# Antibody Fv variants against ribosome-binding factor A

The target was ribosome-binding factor A from Peptoniphilaceae.

Target sequence: MNSKRTQQISEEVRRAISDVIQNKLKDPRVPDIVSVSRVDVTNDLSFAKVYISFFTNEVEEAMQGINSSKGFIKKELSRMIKLRAMPELIFIHDDSIERGLEMNRLINEVNHGNRRDS

Starting Fv, numbered sequentially along each chain: VH: QVQLQQSGPRLVRPSQTLSLTCAISGDSVSSTSVVWSWIRQSPSRGLEWLGRTYLGTRWRDDYAVSVKSRITVNPDTSRNQFTLQLNSVTPEDTALYYCARIHKEGPDAGLQFQYWGQGTLVTVSS VL: QSALTQPASVSGSPGQSITISCTGTSSDDDELNTISWYQQHPDKAPKVLLYEVSKRASGVSSRFSGSKSGNTASLTISGLQAEDQADYHCSSFNNEELWVFGGGTKLTVL

The predicted pose of the binder on its target:
């Protein structure tokens, strides 16, 4: 499969999985606000790496909920996208948003800490 | 200690609404770490999950397909309880009704019903 | 809803091991990953024994163990004791994201 086809499939899968997780998933451990930042599908459709960010302090529980819902997600994905094969879904916590928020917090602490006699 | 104490009538006439209450002690119905459910048990169908309510960013509910058109599960934050309403009951709704809780934190977190009320036997007959 | 099939009854003698099966639909073994097992004595609410196939709930004896193979989950009780006589239920959070229960298994200790 060529690179353009793989990119098209990855984006189709990303949009579909985003919709399923945001609007259809019922596992209570998964928070209401979820972001699917990237999907990387292998050329042979064996695997899809799905990068997920959460608005929650309970990331481990959220990931458990996502992984427990893999069967549901695959079922809904098969209804939304026609692929020649359903890839194995690998869910990966994308902590880049958390790292960016922590960096901003650290920047704010440095600026606040440099203000003496407040 | 979390405890779930059930109350409600034991006899309901066909076509009426079945209403049950589950009072919570040792926890808050508004906890974002838990899910509140109703489950019933009958000889013909065994254990049957009916529905749930829980607080995420907003109150969410889901119901079993078999009862979805007739059921409501509501939190009552002022009394720290949650309720079951099942409309238009028939003798097939005769069962032992349980409230139950799932929790999402600690070593036992998951999708299992860890805490159960004592059960309320409801008979639907004329 | 997906059905979970359990034998109606099993029996064993004190000290033996017994196994109770819980068979899902043949269409998707992912729903068995959420299997929980409950013990229910007469006139009592169910009590969770296992969840996520093989994880024991707090305070549950190591005599209770769980596994799955193919489309079947299993509860094994080793060193059978008189107080193990009860009904046993499996459950899953299925691929429709609804809780379903098996029909229950009555265990008789001879």
């Amino acid at each position: 499969m060529n690179s353009k086809r793989t990119q098209q499939i990855s984006e189709e899968v990303r949009r579909a999985i985003s919709d399923v997780i945001q609007n259809k998933l019922k596992d209570p451990r998964v928070p209401d606000i979820v972001s699917v930042s990237r999907v990387d599908v292998t050329n042979d459709l064996s695997f899809a790496k799905v990068y997920i960010s959460f608005f929650t302090n309970e990331v481990e529980e959220a990931m458990q909920g996502i992984n427990s819902s893999k069967g549901f997600i695959k079922k809904e994905l098969s209804r939304m996208i026609k692929l020649r094969a359903m890839p194995e879904l690998i869910f990966i916590h994308d902590d880049s948003i958390e790292r960016g928020l922590e960096m901003n917090r650290l920047i704010n602490e440095v600026n606040h800490g440099n203000r003496r006699d407040s | 200690q979390v405890q779930l104490q059930q109350s409600g009538p034991r006899l309901v006439r066909p076509s009426q609404t079945l209403s049950l209450t589950c009072a919570i002690s040792g926890d808050s119905v508004s906890s974002t770490s838990v899910v509140w459910s109703w489950i019933r048990q009958s000889p013909s169908r065994g254990l049957e999950w009916l529905g749930r309510t829980y607080l995420g960013t907003r109150w969410r509910d889901d119901y079993a397909v078999s009862v979805k058109s007739r059921i409501t599960v509501n939190p009552d934050t002022s009394r720290n309880q949650f309720t079951l309403q099942l409309n238009s009951v028939t003798p097939e709704d005769t069962a032992l009704y349980y409230c139950a809780r799932i929790h999402k934190e600690g070593p036992d977190a998951g999708l299992q019903f860890q805490y159960w009320g004592q059960g309320t036997l409801v008979t639907v007959s004329s | 809803q997906s059905a979970l099939t359990q034998p109606a009854s099993v029996s064993g003698s004190p000290g033996q091991s017994i196994t109770i099966s819980c068979t899902g639909t043949s269409s998707d073994d992912d729903e068995l990953n959420t299997i929980s097992w409950y013990q229910q004595h007469p006139d009592k609410a169910p009590k969770v024994l296992l969840y996520e196939v093989s994880k024991r709930a707090s305070g549950v004896s190591s005599r209770f163990s769980g596994s799955k193979s193919g489309n079947t989950a299993s509860l094994t009780i080793s060193g059978l004791q008189a107080e193990d006589q009860a009904d046993y239920h499996c459950s899953s959070f299925n691929n429709e994201e609804l809780w379903v229960f098996g029909g229950g298994t009555k265990l008789t200790v001879l």

All structures and binding effects were computed rather than measured, and may be mistaken.

## Round 1

Tyrosine in place of VH Arg52 was paired with lysine in place of VH Arg60, both in CDR-H2. VH Arg52 had hydrogen-bonded to the target's Lys26 backbone, and VH Arg60 had formed a salt bridge with target Asp32. With both substitutions, predicted binding was stronger than for the starting Fv, and the variant became the current lead. Both interactions persisted, while VH Leu111 gained contact with target Asp27. Neither substitution could be credited alone.

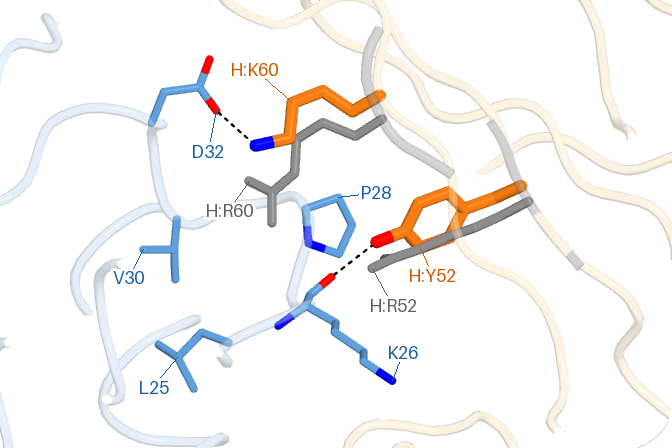
VH Arg52 to tyrosine and Arg60 to lysine near target Lys26 and Asp32, with old side chains gray, new ones orange and target residues blue. Only one of the repeated predictions is pictured each time, with dashes for its possible hydrogen bonds; the description keeps to bonds found in a majority of the models.

## Round 2

Tyrosine was tried in place of VH Thr57 (CDR-H2), which had hydrogen-bonded to target Asp32 through both backbone and side chain. The predicted advantage went to the current lead. Tyrosine kept the backbone bond and reached target Ile33, but lost the side-chain bond. A bulky, neutral ring probably compensated poorly beside the carboxylate.

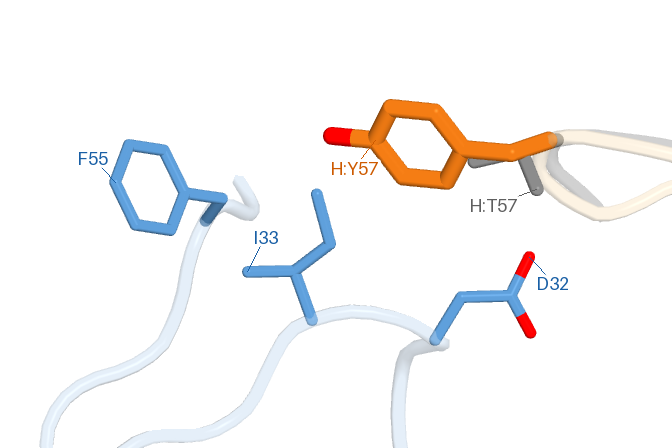
VH Thr57 to tyrosine, near target Asp32 and Ile33.

## Round 3

Aspartate went in place of VH Tyr52, a hydrogen-bond partner of the target's Lys26 backbone. The computed effect was strongly detrimental, and the variant was dropped. No reliable pose emerged, so the cause remained uncertain, though aspartate is short and cannot donate such a bond.

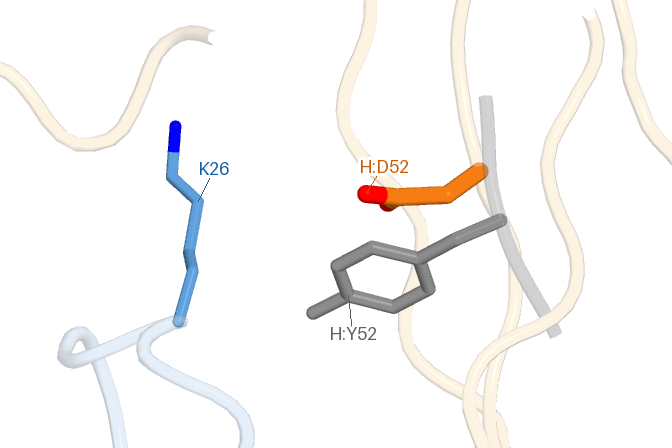
VH Tyr52 to aspartate, with target Lys26.

## Round 4

Aspartate in place of VH Tyr54 (CDR-H2) accompanied glycine in place of VH Pro107 (CDR-H3). The tyrosine had rested against target Pro28, whereas the proline had no lasting contact. With this pair, predicted binding was far weaker than for the current lead. The complex could not be modelled with confidence. Lost nonpolar packing, a more flexible loop or both may have been responsible.

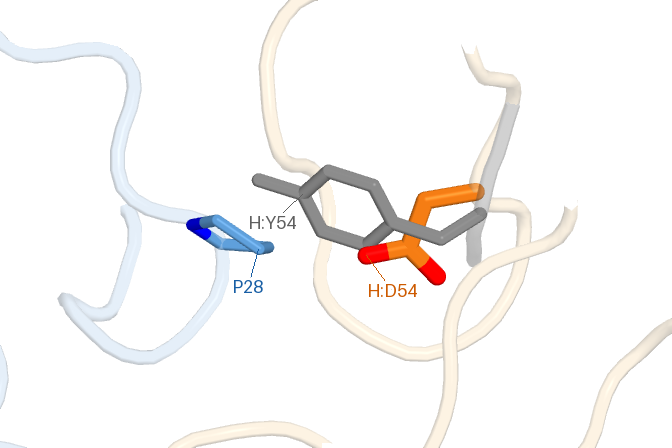
VH Tyr54 to aspartate, overlaid on the earlier pose beside target Pro28.

## Round 5

Phenylalanine was tested in place of VH Glu105 (CDR-H3), which had lain against the similarly charged target Glu58. The modelled advantage went to the variant, which became the current lead. The ring met target Arg29, Glu58 and Glu61, suggesting that broader packing and less repulsion helped in this background.

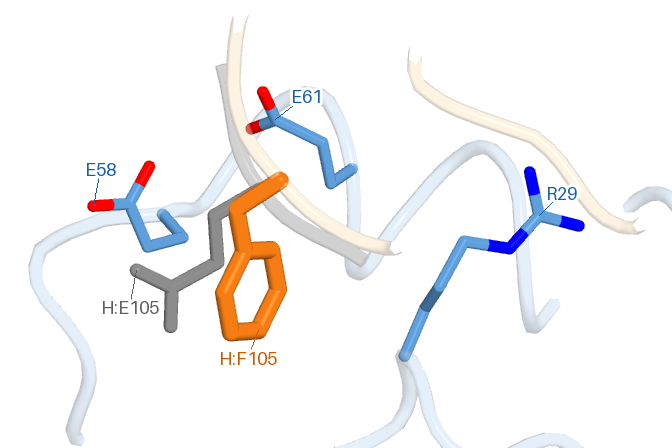
VH Glu105 to phenylalanine, among target Arg29, Glu58 and Glu61.

## Round 6

Histidine went in place of VL Asn95 (CDR-L3), which had touched target Gly71. The predicted effect was favorable, and the substitution was carried forward. Histidine lay against target Leu25 and Phe72 and hydrogen-bonded to target Ser69 and the Lys26 backbone, while VH Tyr52 and VL Glu97 lost their bonds to that backbone. The gain may have reflected this rearranged interface more than histidine itself.

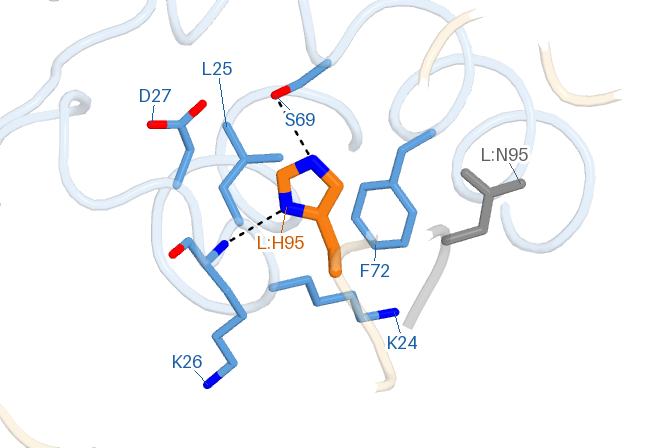
VL Asn95 to histidine near target Leu25, Lys26, Ser69 and Phe72, with the old binder overlaid on the new pose.

## Round 7

Arginine was tried in place of VH Thr57, then hydrogen-bonded to target Asp32 and touching Ile33. With arginine there, predicted binding about matched the current lead, which was retained. Both packing contacts survived, but the hydrogen bonds did not. Positive charge near the aspartate may have offset the loss, although no salt bridge appeared.

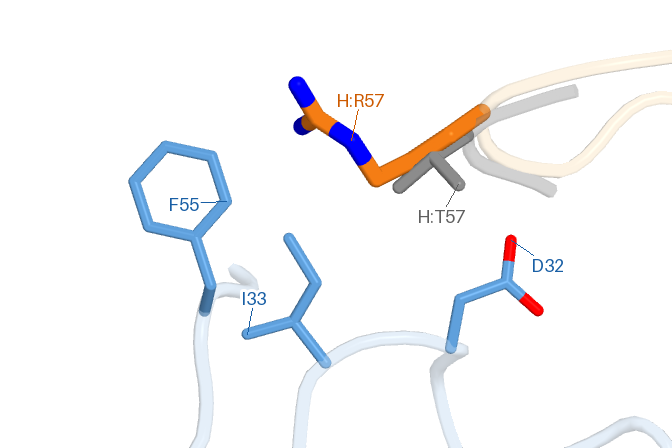
VH Thr57 to arginine, near target Asp32 and Ile33.

## Round 8

Methionine was put in place of VH Tyr54, the neighbor of target Pro28. The computed comparison was a tie, so tyrosine stayed. Methionine also covered the proline, implying that a flexible nonpolar side chain could serve here.

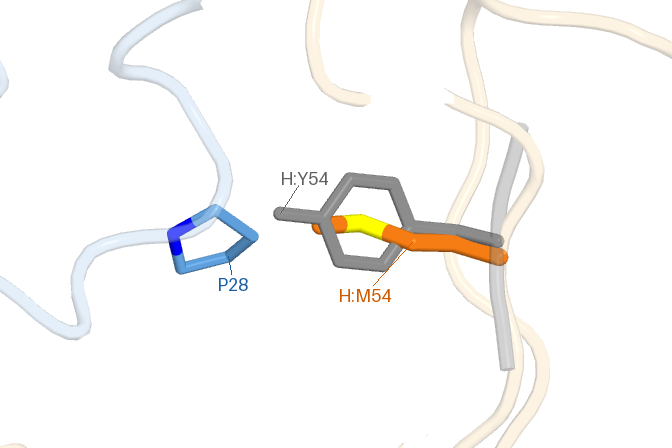
VH Tyr54 to methionine, beside target Pro28.

## Round 9

Asparagine in place of VL His95 was combined with tyrosine in place of VL Glu96 (CDR-L3). The histidine had engaged target Leu25, Lys26, Ser69 and Phe72. The glutamate had formed a salt bridge with target Lys75 but sat near target Glu76. The predicted effect was favorable, and both substitutions entered the current lead.

Asparagine kept histidine's contacts and added a hydrogen bond to the target's Asp27 backbone. Tyrosine lay along target Phe72, Lys75 and Glu76, hydrogen-bonding to the last. A neutral aromatic plausibly suited this helix of mixed charge, but neither substitution was tested separately.

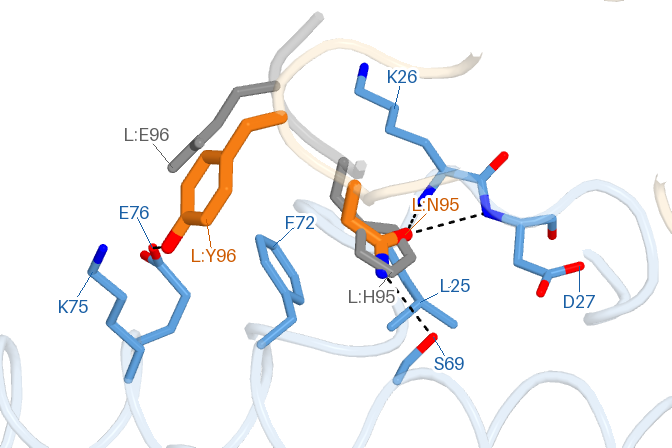
VL His95 to asparagine and Glu96 to tyrosine, near target Asp27, Phe72, Lys75 and Glu76.

## Round 10

Tyrosine went in place of VH Phe105, then resting on target Glu58 and Glu61. With the added hydroxyl, expected binding was about that of the current lead, and phenylalanine stayed. Tyrosine additionally touched target Arg29 and hydrogen-bonded to its backbone, perhaps only repaying the cost of shedding water.

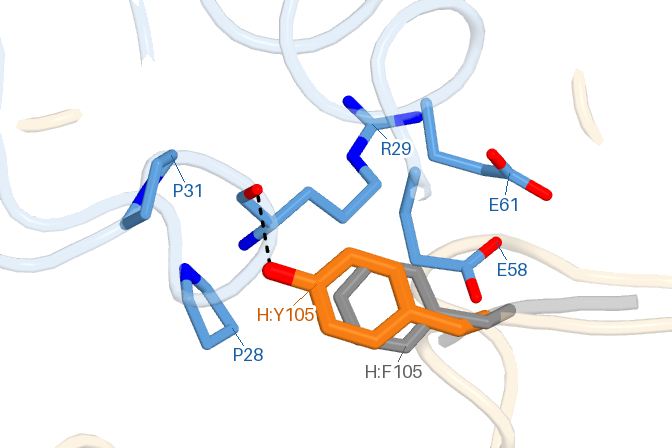
VH Phe105 to tyrosine, among target Arg29, Glu58 and Glu61.

## Round 11

Phenylalanine was tested in place of VH Tyr54, still against target Pro28. Predicted binding tied with the current lead, which stood. The ring kept its contact, so the hydroxyl appeared dispensable.

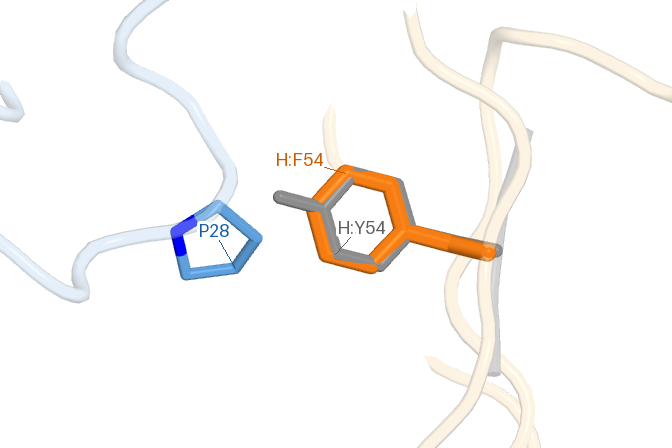
VH Tyr54 to phenylalanine, beside target Pro28.

## Round 12

Glutamate in place of VH Leu111 (CDR-H3) accompanied leucine in place of VL Glu31 (CDR-L1). VH Leu111 had spanned target Asp27, Pro28 and Arg29, while VL Glu31 made no stable contact. The modelled effect was detrimental, and neither was kept.

The new glutamate formed a salt bridge with target Arg29, but lost Pro28 and brought negative charge near Asp27. VL Asn95 also lost its bond to the target's Asp27 backbone. VL Leu31 made no stable contact either, leaving the VH substitution the likelier, though unproven, cause.

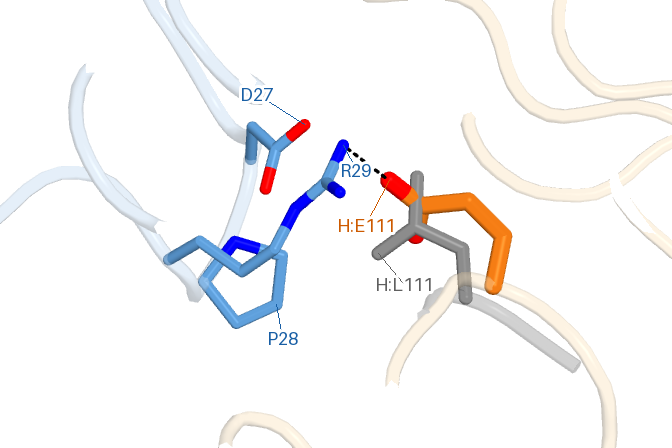
VH Leu111 to glutamate, near target Asp27, Pro28 and Arg29.

## Round 13

Valine was tried in place of VH Lys104 (CDR-H3), which had touched target Pro28 and hydrogen-bonded to its backbone. With valine there, computed binding resembled that of the current lead, and lysine stayed. Valine met target Arg29 instead, and VH Gly106 lost its backbone bond to target Glu61. The new packing may have balanced the lost bonds.

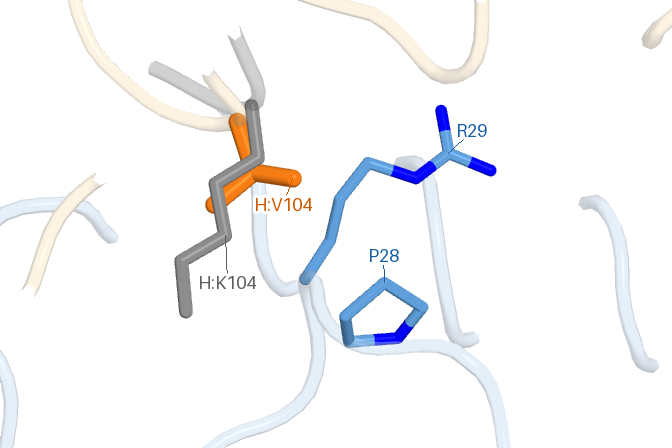
VH Lys104 to valine, near target Pro28 and Arg29.

## Round 14

Tryptophan went in place of VH Tyr52, which by then only grazed target Lys26. The prediction gave neither design an advantage, and the current lead remained. Tryptophan reached target Pro28 while VH Leu111 lost target Asp27 and Pro28, apparently exchanging one patch of packing for another.

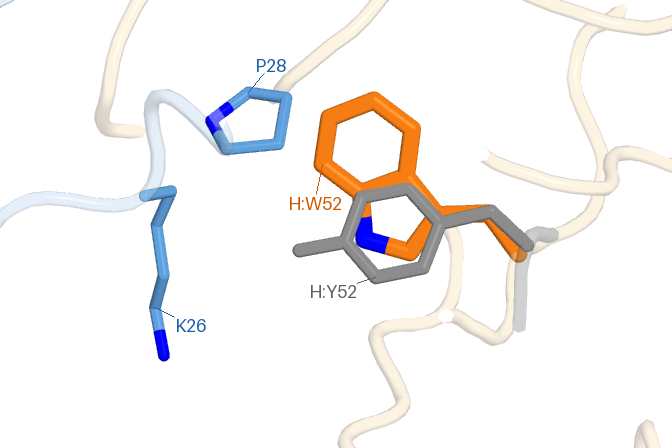
VH Tyr52 to tryptophan, near target Lys26 and Pro28.

## Round 15

Arginine in place of VH Lys60 and glutamate in place of VH Phe105 restored two starting residues. The lysine had paired with target Asp32, and the phenylalanine had covered target Glu58 and Glu61. The predicted effect was neutral, and the pair was not adopted.

Arginine preserved the salt bridge, glutamate again approached target Glu58, and VH Ala109 gained contact with target Glu61. Given round 5, the contacts did not fully explain the tie. Either arginine compensated or phenylalanine's benefit depended on its background.

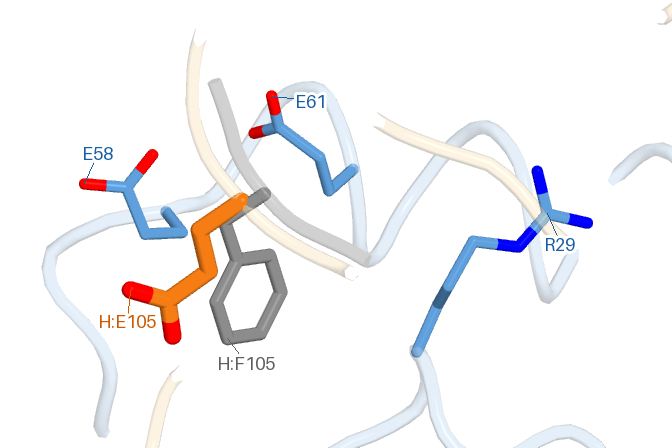
VH Phe105 to glutamate, among target Arg29, Glu58 and Glu61.

## Round 16

Isoleucine was put in place of VL Trp99 (CDR-L3), which had only brushed target Pro28. With isoleucine there, predicted binding was about unchanged, and tryptophan stayed. Isoleucine made no lasting contact and some packing elsewhere lapsed, so the tie suggested a peripheral position.

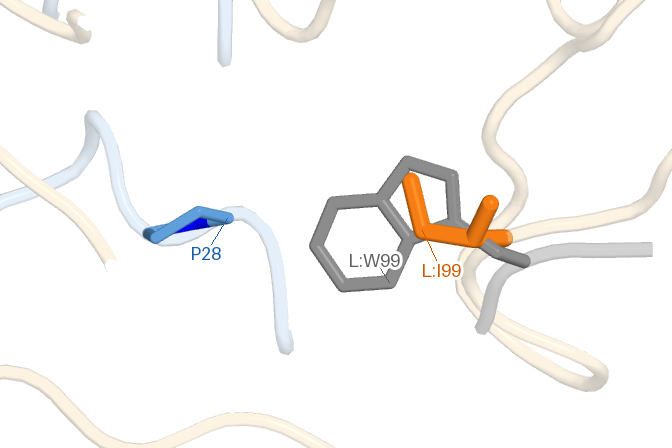
VL Trp99 to isoleucine, with target Pro28.

## What the predictions favor

The round 9 design ranked best overall, with predicted binding far stronger than the start. It carried VH Tyr52, Lys60 and Phe105, together with VL Tyr96.

Final Fv: VH: QVQLQQSGPRLVRPSQTLSLTCAISGDSVSSTSVVWSWIRQSPSRGLEWLGYTYLGTRWKDDYAVSVKSRITVNPDTSRNQFTLQLNSVTPEDTALYYCARIHKFGPDAGLQFQYWGQGTLVTVSS VL: QSALTQPASVSGSPGQSITISCTGTSSDDDELNTISWYQQHPDKAPKVLLYEVSKRASGVSSRFSGSKSGNTASLTISGLQAEDQADYHCSSFNNYELWVFGGGTKLTVL

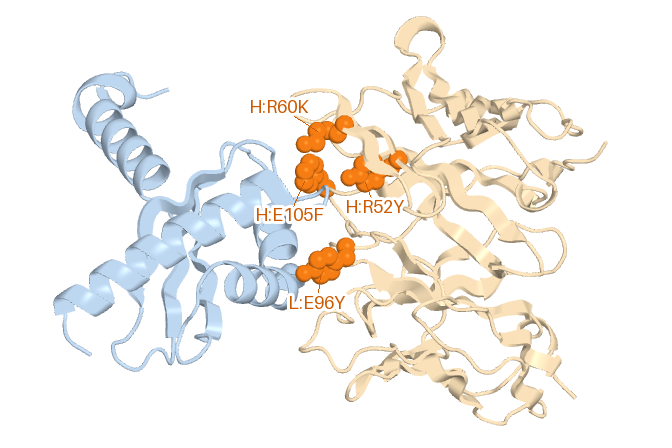
The final complex, with the target pale blue, the binder pale orange and side chains differing from the start as orange spheres.

The predictions favored nonpolar cover for the target's Pro28 loop, supplied by an aromatic or methionine at VH 54 and leucine at VH 111. Polar partners surrounded it: threonine or arginine at VH 57 and a basic residue at VH 60 faced target Asp32, while VH Asp62 and VL Glu52, never varied, paired with target Lys26 and Arg29.

Along the target's Ser69 to Glu76 helix, the preferred combination was a hydrogen-bonding asparagine at VL 95 with tyrosine at VL 96. An aromatic at VH 105 suited target Glu58 and Glu61, though its benefit was conditional. VH 104 and VL 99 each tolerated an aliphatic replacement, and VH 52 accepted tyrosine or tryptophan.

The predictions disfavored aspartate at VH 52 and tyrosine at VH 57. On the weaker evidence of paired substitutions, they also argued against acidic side chains at VH 54 and VH 111, beside the target's Pro28 loop.